# A nanobody against a bacterial BFN domain

A surface that mixes hydrocarbon with charge poses a double problem: a binder must cover the nonpolar groups without stranding the polar ones away from water. The site on this BFN domain-containing protein from Amnibacterium was such a surface, with aliphatic, amide and charged side chains spread over a helix, a strand and nearby loops.

Target sequence: MIPVEFERVDLRDGRGVIWLASSAQHDGAGFRLPVWVGDREAAVVQIAADGLRSARPLTIDLLQRVLHDFDLRLIDVAITAVQEGLLHAALTIEDGTRRRAVDCRPSDALALALRERAPIAVAPEVAHTAGVPLD

Starting nanobody: EVQLVESGGGLVQPGGSLRLSCVGSGRIFNFMTVGWYRQAPGQEPEFLARITSNGGTKYADSVKGRFTISRDLAKSTVYLQMDYLKPEDTAVYYCNAEFRLIDLEAWGQGTQVTVSS

The two are predicted to dock like this:
């Protein structure tokens, strides 16, 4: 798994692109991964990135509350695969010493990671297939 | 919370121009519909113009042709260009931003515009 950082969200023609950038380069050239999402998903990620809270909690905030209330911890999130042009994501959640992967949309995984300040990673196959050079 | 800061108000002679700016404090501002309103003492607030994240605009009939709303996504800023100002345009001008899908809304503190000889 290749560590990445959230870089920014851009709006293009009523869609969003979430940019993830590699954080390590000593094994080769760095990359960026574009994650294409709808405008609503882009906004939720941007709200999380801005550290904003609303009086009516977003669905991602409800999920965060459930994790905390049941003593579950988000360990990391990953972009695990690309299949037929779609990115797949997973959460790694810990219950005491046990860990489980939970499949989810990339936008949800990234928003939760930003809320929790959890590490983000990308599978090498995804970086190769869908990544672009840093410059 | 999204913070909005208006600027560009002041004293201007009739027939003059001003450009108001509304700067948002987070990149979420670029996703929001941003509008300008004004209120003179003792009067109801009046809608003037709005611009969506995709650049769609709407104007109140009272200012159509004289006021122009625009936005610069790179600067997280929305502008109101006001031309051919009249004494009737004297008011406090407020910026509003909203994203209705998640009930996110913010208002600026207001900037005074005074049109007088």

All structures and effects came from computation, and none was measured by experiment. Numbering ran sequentially along each chain, without an antibody scheme. Every substitution was in the nanobody, and each mutant was compared with its parent, the best design up to that point.

## CDR1 and the rim of the site

The first mutant, p.Ile28Tyr, replaced a residue that lay against target Ala43, Gln46, Ile47 and Leu52 and made a backbone hydrogen bond to Asp50. Predicted binding was far weaker. No reliable pose emerged, possibly because the ring was too large for this niche.

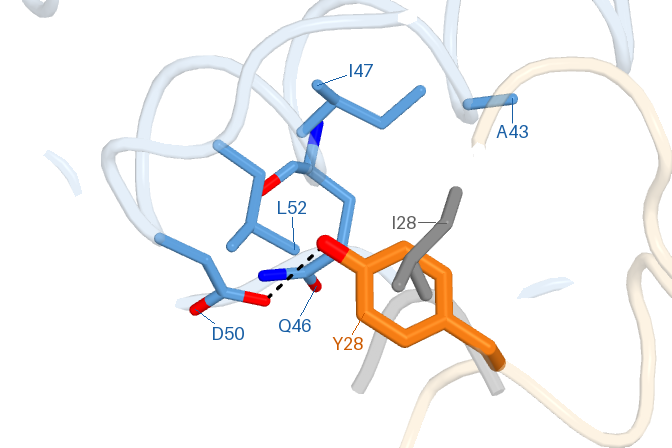
The p.Ile28Tyr site, with the old side chain gray, the new one orange, and target Ala43, Gln46, Ile47, Asp50 and Leu52 blue. These views use one predicted model apiece and draw its polar contacts as dashes; the discussion ignores those that don't recur across predictions.

In p.Arg27Ser/p.Asp103Gln, the outgoing arginine had formed a salt bridge with target Asp10, hydrogen-bonded to the Val9 backbone and leaned on Gln46; the CDR3 aspartate had grazed target Arg56. Predicted binding was essentially unchanged. Ser27 made little contact, but Gln103 hydrogen-bonded to target Ser54 and CDR3 packed more extensively, perhaps in compensation.

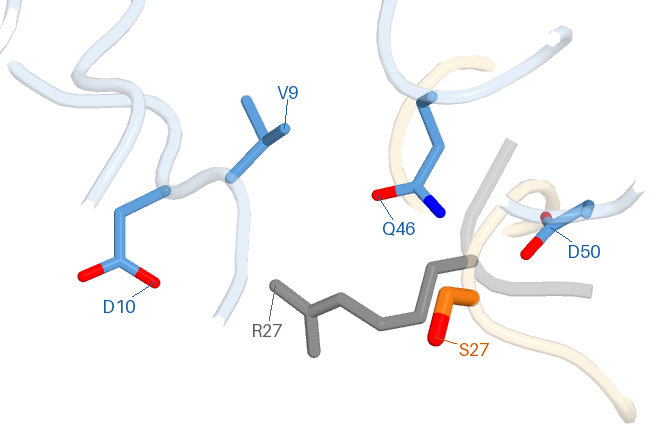
The p.Arg27Ser site with target Val9, Asp10, Gln46 and Asp50.

The same arginine was replaced alone in p.Arg27Tyr, and predicted binding weakened. Tyrosine only brushed target Val9, Gln46 and Asp50, apparently adding bulk without replacing the polar bonds.

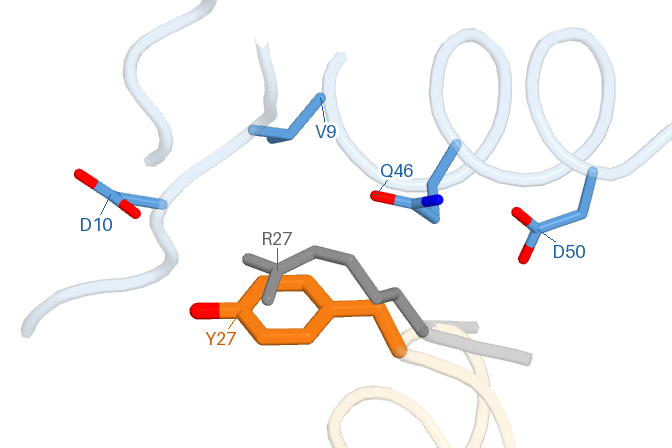
Substitution p.Arg27Tyr beside target Val9, Asp10, Gln46 and Asp50.

Mutant p.Arg27Tyr/p.Leu101Trp also changed a CDR3 leucine that had skimmed target Arg40. It too had weaker predicted binding. Tyr27 now met target Gln46 and made a backbone hydrogen bond to Asp50, while Trp101 covered target Arg40 and Val44, seemingly too little to repay the losses.

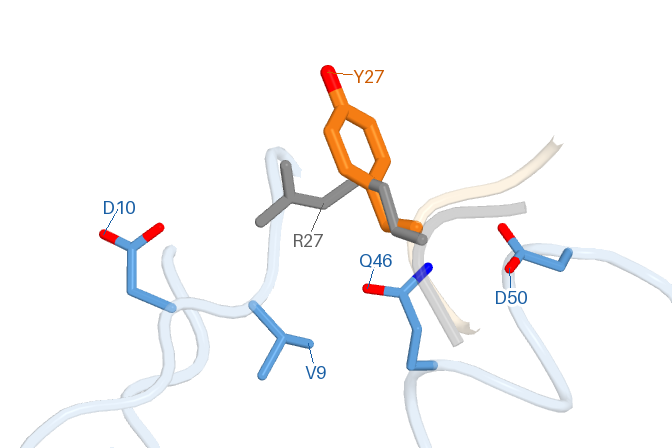
The double mutant's p.Arg27Tyr near target Val9, Asp10, Gln46 and Asp50.

In p.Arg27Ile/p.Asn30Asp, the arginine was exchanged along with an asparagine at the fringe of target Leu11. Predicted binding fell sharply, and no pose was trustworthy. Making CDR1 more negative near target Asp10 and Asp50 may have been unfavorable.

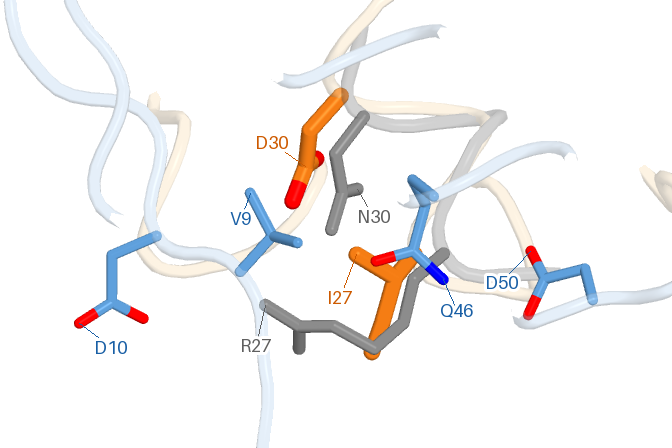
Mutant p.Arg27Ile/p.Asn30Asp with target Val9, Asp10, Gln46 and Asp50.

Mutant p.Arg27Asn/p.Asn54Ile altered the arginine and a CDR2 asparagine that had scarcely reached target Gly14. Predicted binding was stronger, and this became the parent. Asn27 rested on target Gln46, and Ile54 on target Gly14 and Asp39. Binder Leu101 and Ile102 gained target Leu58 and Leu52, respectively, although Ile28 lost its hold on target Ile47 and Asp50. The added CDR2 packing plausibly helped, but neither substitution was tested alone.

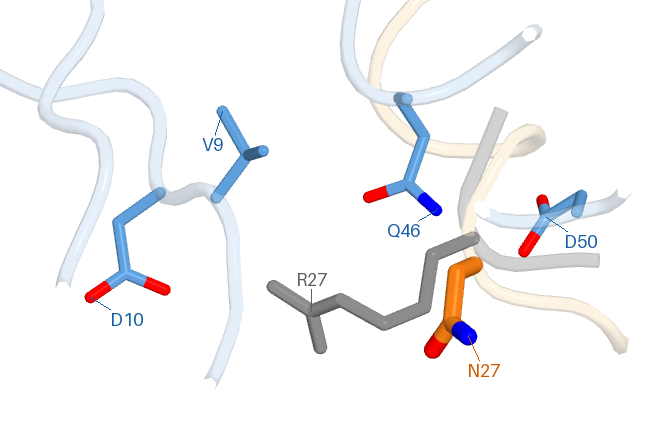
Substitution p.Arg27Asn among target Val9, Asp10, Gln46 and Asp50.

## The helix face and its flanks

In p.Leu101Tyr/p.Asp103Ser, the leucine had contacted target Leu58, whereas the aspartate had no consistent partner. Binding was predicted to be much weaker. The complex could not be modelled with confidence, so contacts offered no explanation.

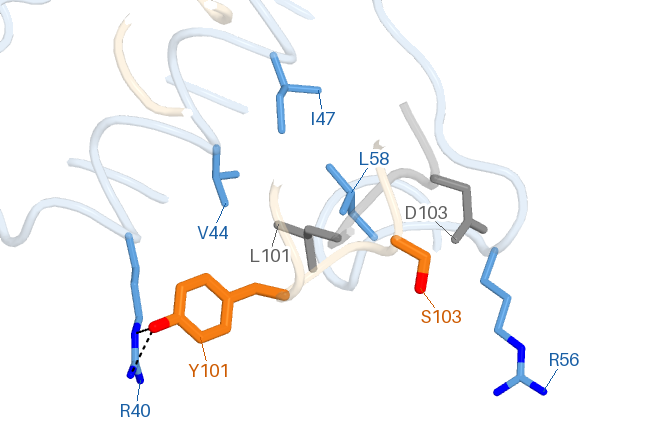
Mutant p.Leu101Tyr/p.Asp103Ser with target Arg40, Val44, Ile47, Arg56 and Leu58.

Mutant p.Phe31His/p.Leu101Tyr changed that leucine and a phenylalanine seated between target strand residues Val9 and Leu11 and helix residues Ala42, Ala43 and Gln46. Again predicted binding was far weaker, with no dependable pose. Polar histidine probably suited the largely nonpolar seat poorly, though Tyr101, shared with the previous mutant, could have been responsible.

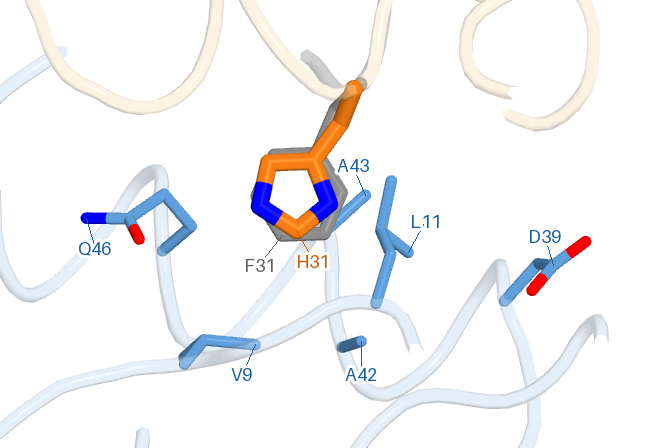
Substitution p.Phe31His amid target Val9, Leu11, Ala42, Ala43 and Gln46.

Before p.Ser53Lys/p.Leu104Met, the CDR2 serine had only grazed target Leu11, and the CDR3 leucine had made no lasting contact. The pair strengthened predicted binding and was carried forward. Lys53 lay along target Leu11 and formed a salt bridge with Asp39, Met104 reached target Leu52, and binder Asn27 gained hydrogen bonds to target Gln46 and the Val9 backbone. Lysine seemed well matched here, offering a hydrocarbon stem to the leucine and a charged tip to the aspartate, although its share of the gain was not isolated.

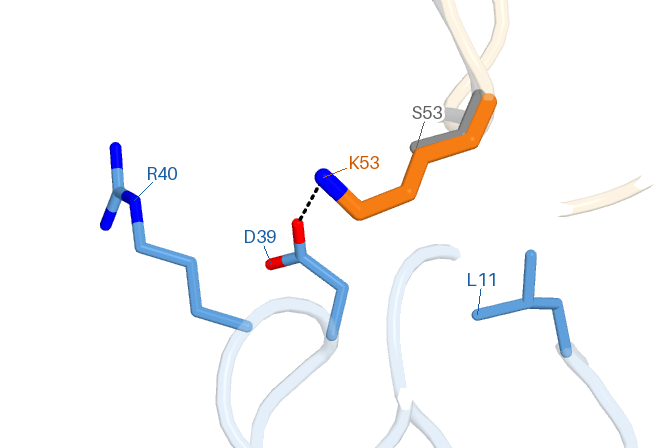
Substitution p.Ser53Lys beside target Leu11, Asp39 and Arg40.

Mutant p.Phe31Leu/p.Phe99Tyr altered the ring between strand and helix and a CDR3 ring lying on target Ala43 and Ile47. Much weaker predicted binding followed, without a credible pose. Leucine may have underfilled the first site, or the tyrosine hydroxyl may have been unwelcome at the second.

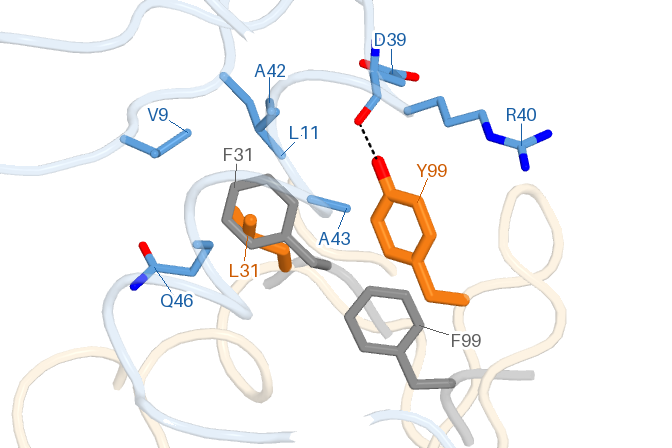
Mutant p.Phe31Leu/p.Phe99Tyr with target Val9, Leu11, Ala42, Ala43 and Gln46.

The reversions p.Asn27Arg/p.Met104Leu removed the asparagine bonded to target Val9 and Gln46 and the methionine on target Leu52. Predicted binding hardly moved, and the parent stood. Arg27 bonded to the target Val9 backbone and recovered the Asp10 salt bridge, but pressed against the like-charged Arg8; Leu104 scarcely met target Leu52. Since only Lys53 and Ile54 distinguished this mutant from the start, CDR2 probably carried much of the earlier gains.

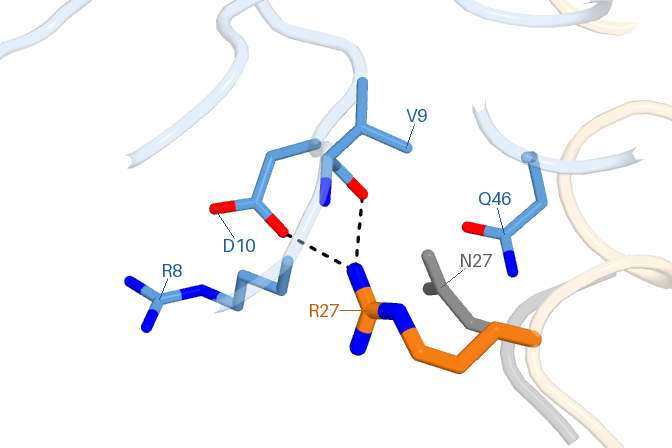
Substitution p.Asn27Arg near target Arg8, Val9, Asp10 and Gln46.

## CDR3 and CDR1 around target Ile47

In p.Leu101Asn/p.Met104Phe, the leucine had covered target Ile47 and Leu58, and the methionine target Leu52. Predicted binding weakened greatly. The pose shifted: Phe104 occupied target Ile47, Leu52, Ser54 and Leu58, Asn101 moved to target Arg40, and binder Asn27 and Ile28 lost target Gln46. New local packing had apparently come at the expense of the overall fit.

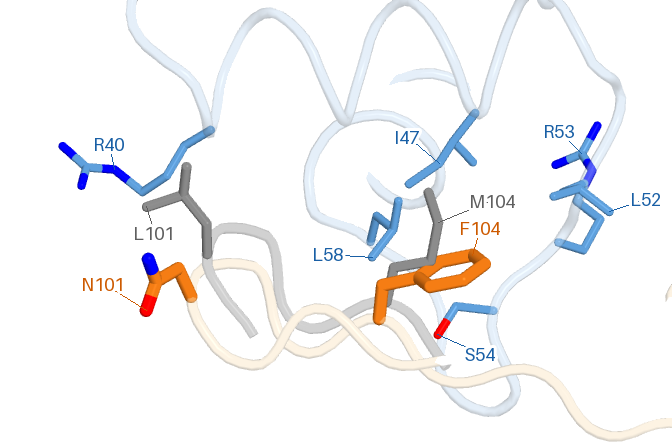
Mutant p.Leu101Asn/p.Met104Phe, with the parent laid onto the new pose, near target Arg40, Ile47, Leu52 and Leu58.

Mutant p.Asn27Gly/p.Phe99Leu removed the amide bonded to target Val9 and Gln46 and the ring on target Ala43 and Ile47. Predicted binding stayed level, so the pair was not adopted. Gly27 lost the hydrogen bonds and Leu99 retained only target Ile47, while binder Ile28 regained target Ile47 and its backbone bond to Asp50, perhaps balancing the losses.

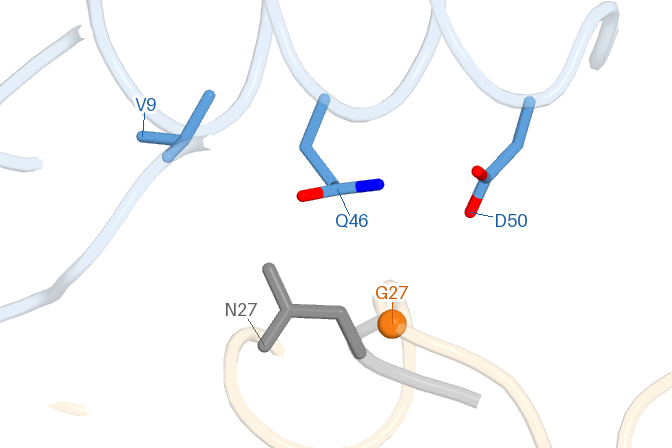
Substitution p.Asn27Gly with target Val9, Gln46 and Asp50.

With p.Asn30Phe/p.Leu101Phe, rings replaced the asparagine bordering target Leu11 and the leucine on target Ile47 and Leu58. The result was far weaker predicted binding. Phe30 remained peripheral and Phe101 added target Val44, but binder Asn27 lost its hydrogen bonds and Ile54 left target Asp39. The extra bulk may have unsettled contacts elsewhere.

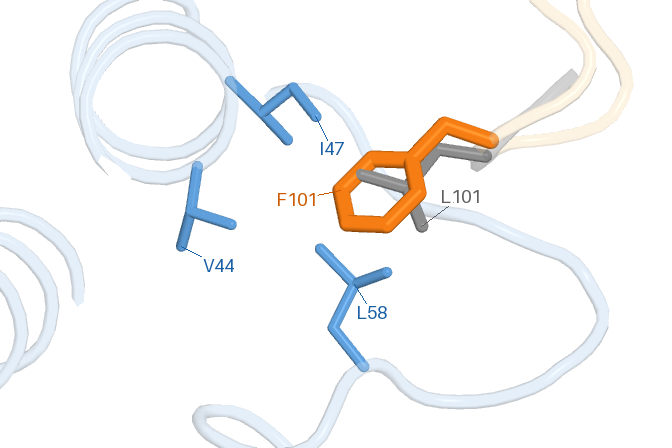
Substitution p.Leu101Phe against target Val44, Ile47 and Leu58.

Mutant p.Leu101Phe/p.Asp103Val changed the same leucine and an aspartate in glancing contact with target Ser54. Predicted binding dropped steeply, and the pose was uncertain. Every mutant with a ring at binder position 101 had now fared poorly, suggesting a limit on size or shape, though each had carried another substitution.

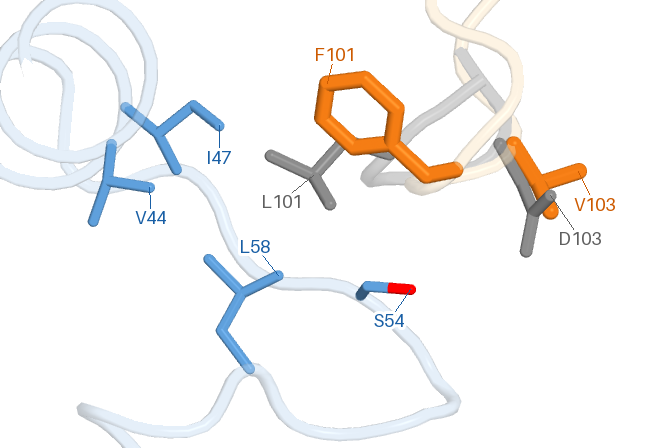
Mutant p.Leu101Phe/p.Asp103Val laid onto the parent's pose, with target Val44, Ile47, Ser54 and Leu58.

Next, p.Phe99Leu alone replaced the ring on target Ala43 and Ile47. Predicted binding grew stronger, making this the parent. Leu99 kept target Ile47, and binder Ile28 regained it, although Asn27 lost its bonds to target Val9 and Gln46. The smaller side chain may have let both loops settle around Ile47. By comparison, Gly27 seemed to have cancelled this benefit earlier.

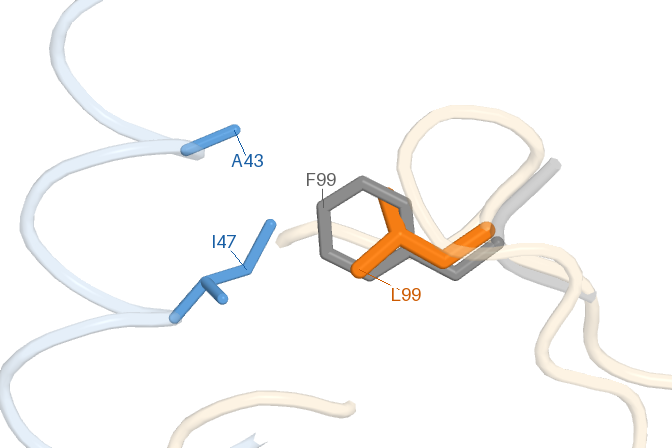
Substitution p.Phe99Leu beside target Ala43 and Ile47.

Mutant p.Asn30Glu/p.Leu99Phe exchanged the asparagine near target Leu11 and the leucine on target Ile47. Binding was predicted to be far weaker, and no convincing pose was found. Phe99 had supported a defined pose in the previous parent, so suspicion fell on Glu30, perhaps repelled by the target's acidic residues, as Asp30 may have been.

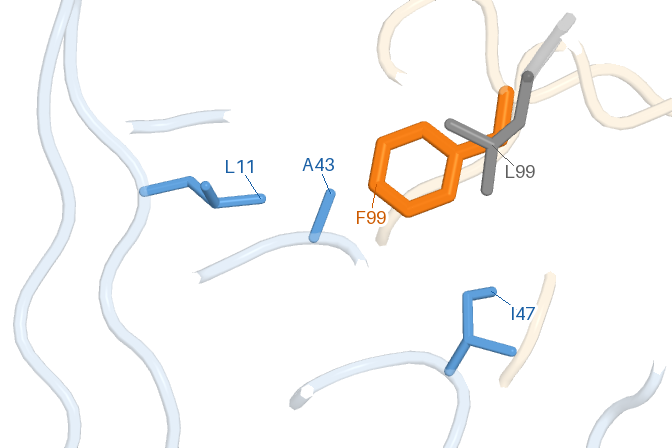
Substitution p.Leu99Phe with target Leu11, Ala43 and Ile47.

The isomeric exchange p.Ile28Leu altered a residue that touched target Gln46, Ile47 and Leu52 and made a backbone hydrogen bond to Asp50. Predicted binding was weaker. Leucine kept the packing partners but lost that bond, and binder Met104 left target Leu52, despite gains by binder Asn27 and Leu101. The position of the side-chain branch appeared to matter as well as hydrophobicity.

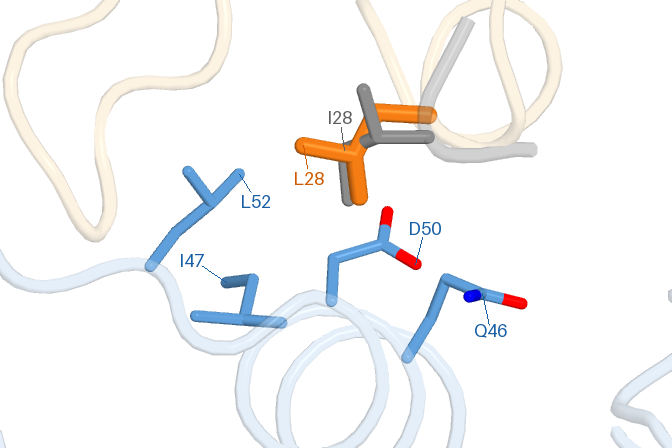
Substitution p.Ile28Leu among target Gln46, Ile47, Asp50 and Leu52.

## The interface as a whole

The best design was p.Arg27Asn/p.Ser53Lys/p.Asn54Ile/p.Phe99Leu/p.Leu104Met, with a confidently modelled interface and far stronger predicted binding than the start.

Final nanobody: EVQLVESGGGLVQPGGSLRLSCVGSGNIFNFMTVGWYRQAPGQEPEFLARITKIGGTKYADSVKGRFTISRDLAKSTVYLQMDYLKPEDTAVYYCNAELRLIDMEAWGQGTQVTVSS

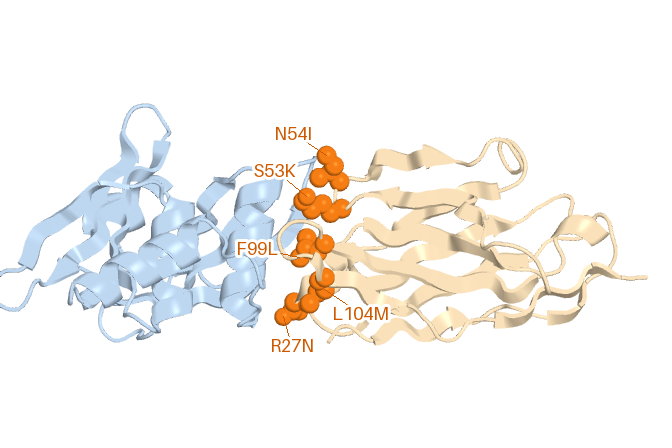
The final complex, with the target pale blue, the binder pale orange and side chains that differ from the start as orange spheres.

The predictions favored a closely fitted, mostly aliphatic cover for target Ile47, Leu52 and Leu58, supplied by binder Ile28, Leu99, Leu101 and Ile102, with Met104 a less critical neighbor. Binder Phe31 provided a nonpolar ring between strand and helix. In CDR2, the preferred pairing was a long cation at 53, facing target Leu11 and Asp39, with a branched hydrophobe at 54. Position 27 accommodated asparagine or arginine, so its salt bridge appeared optional.

The predictions disfavored tyrosine at binder position 27 and either tyrosine or leucine at 28. On the less certain evidence of paired substitutions, they also argued against acids at 30, replacement of Phe31, and aromatic or polar residues at 101. Around target Ile47, they favored fit over added bulk.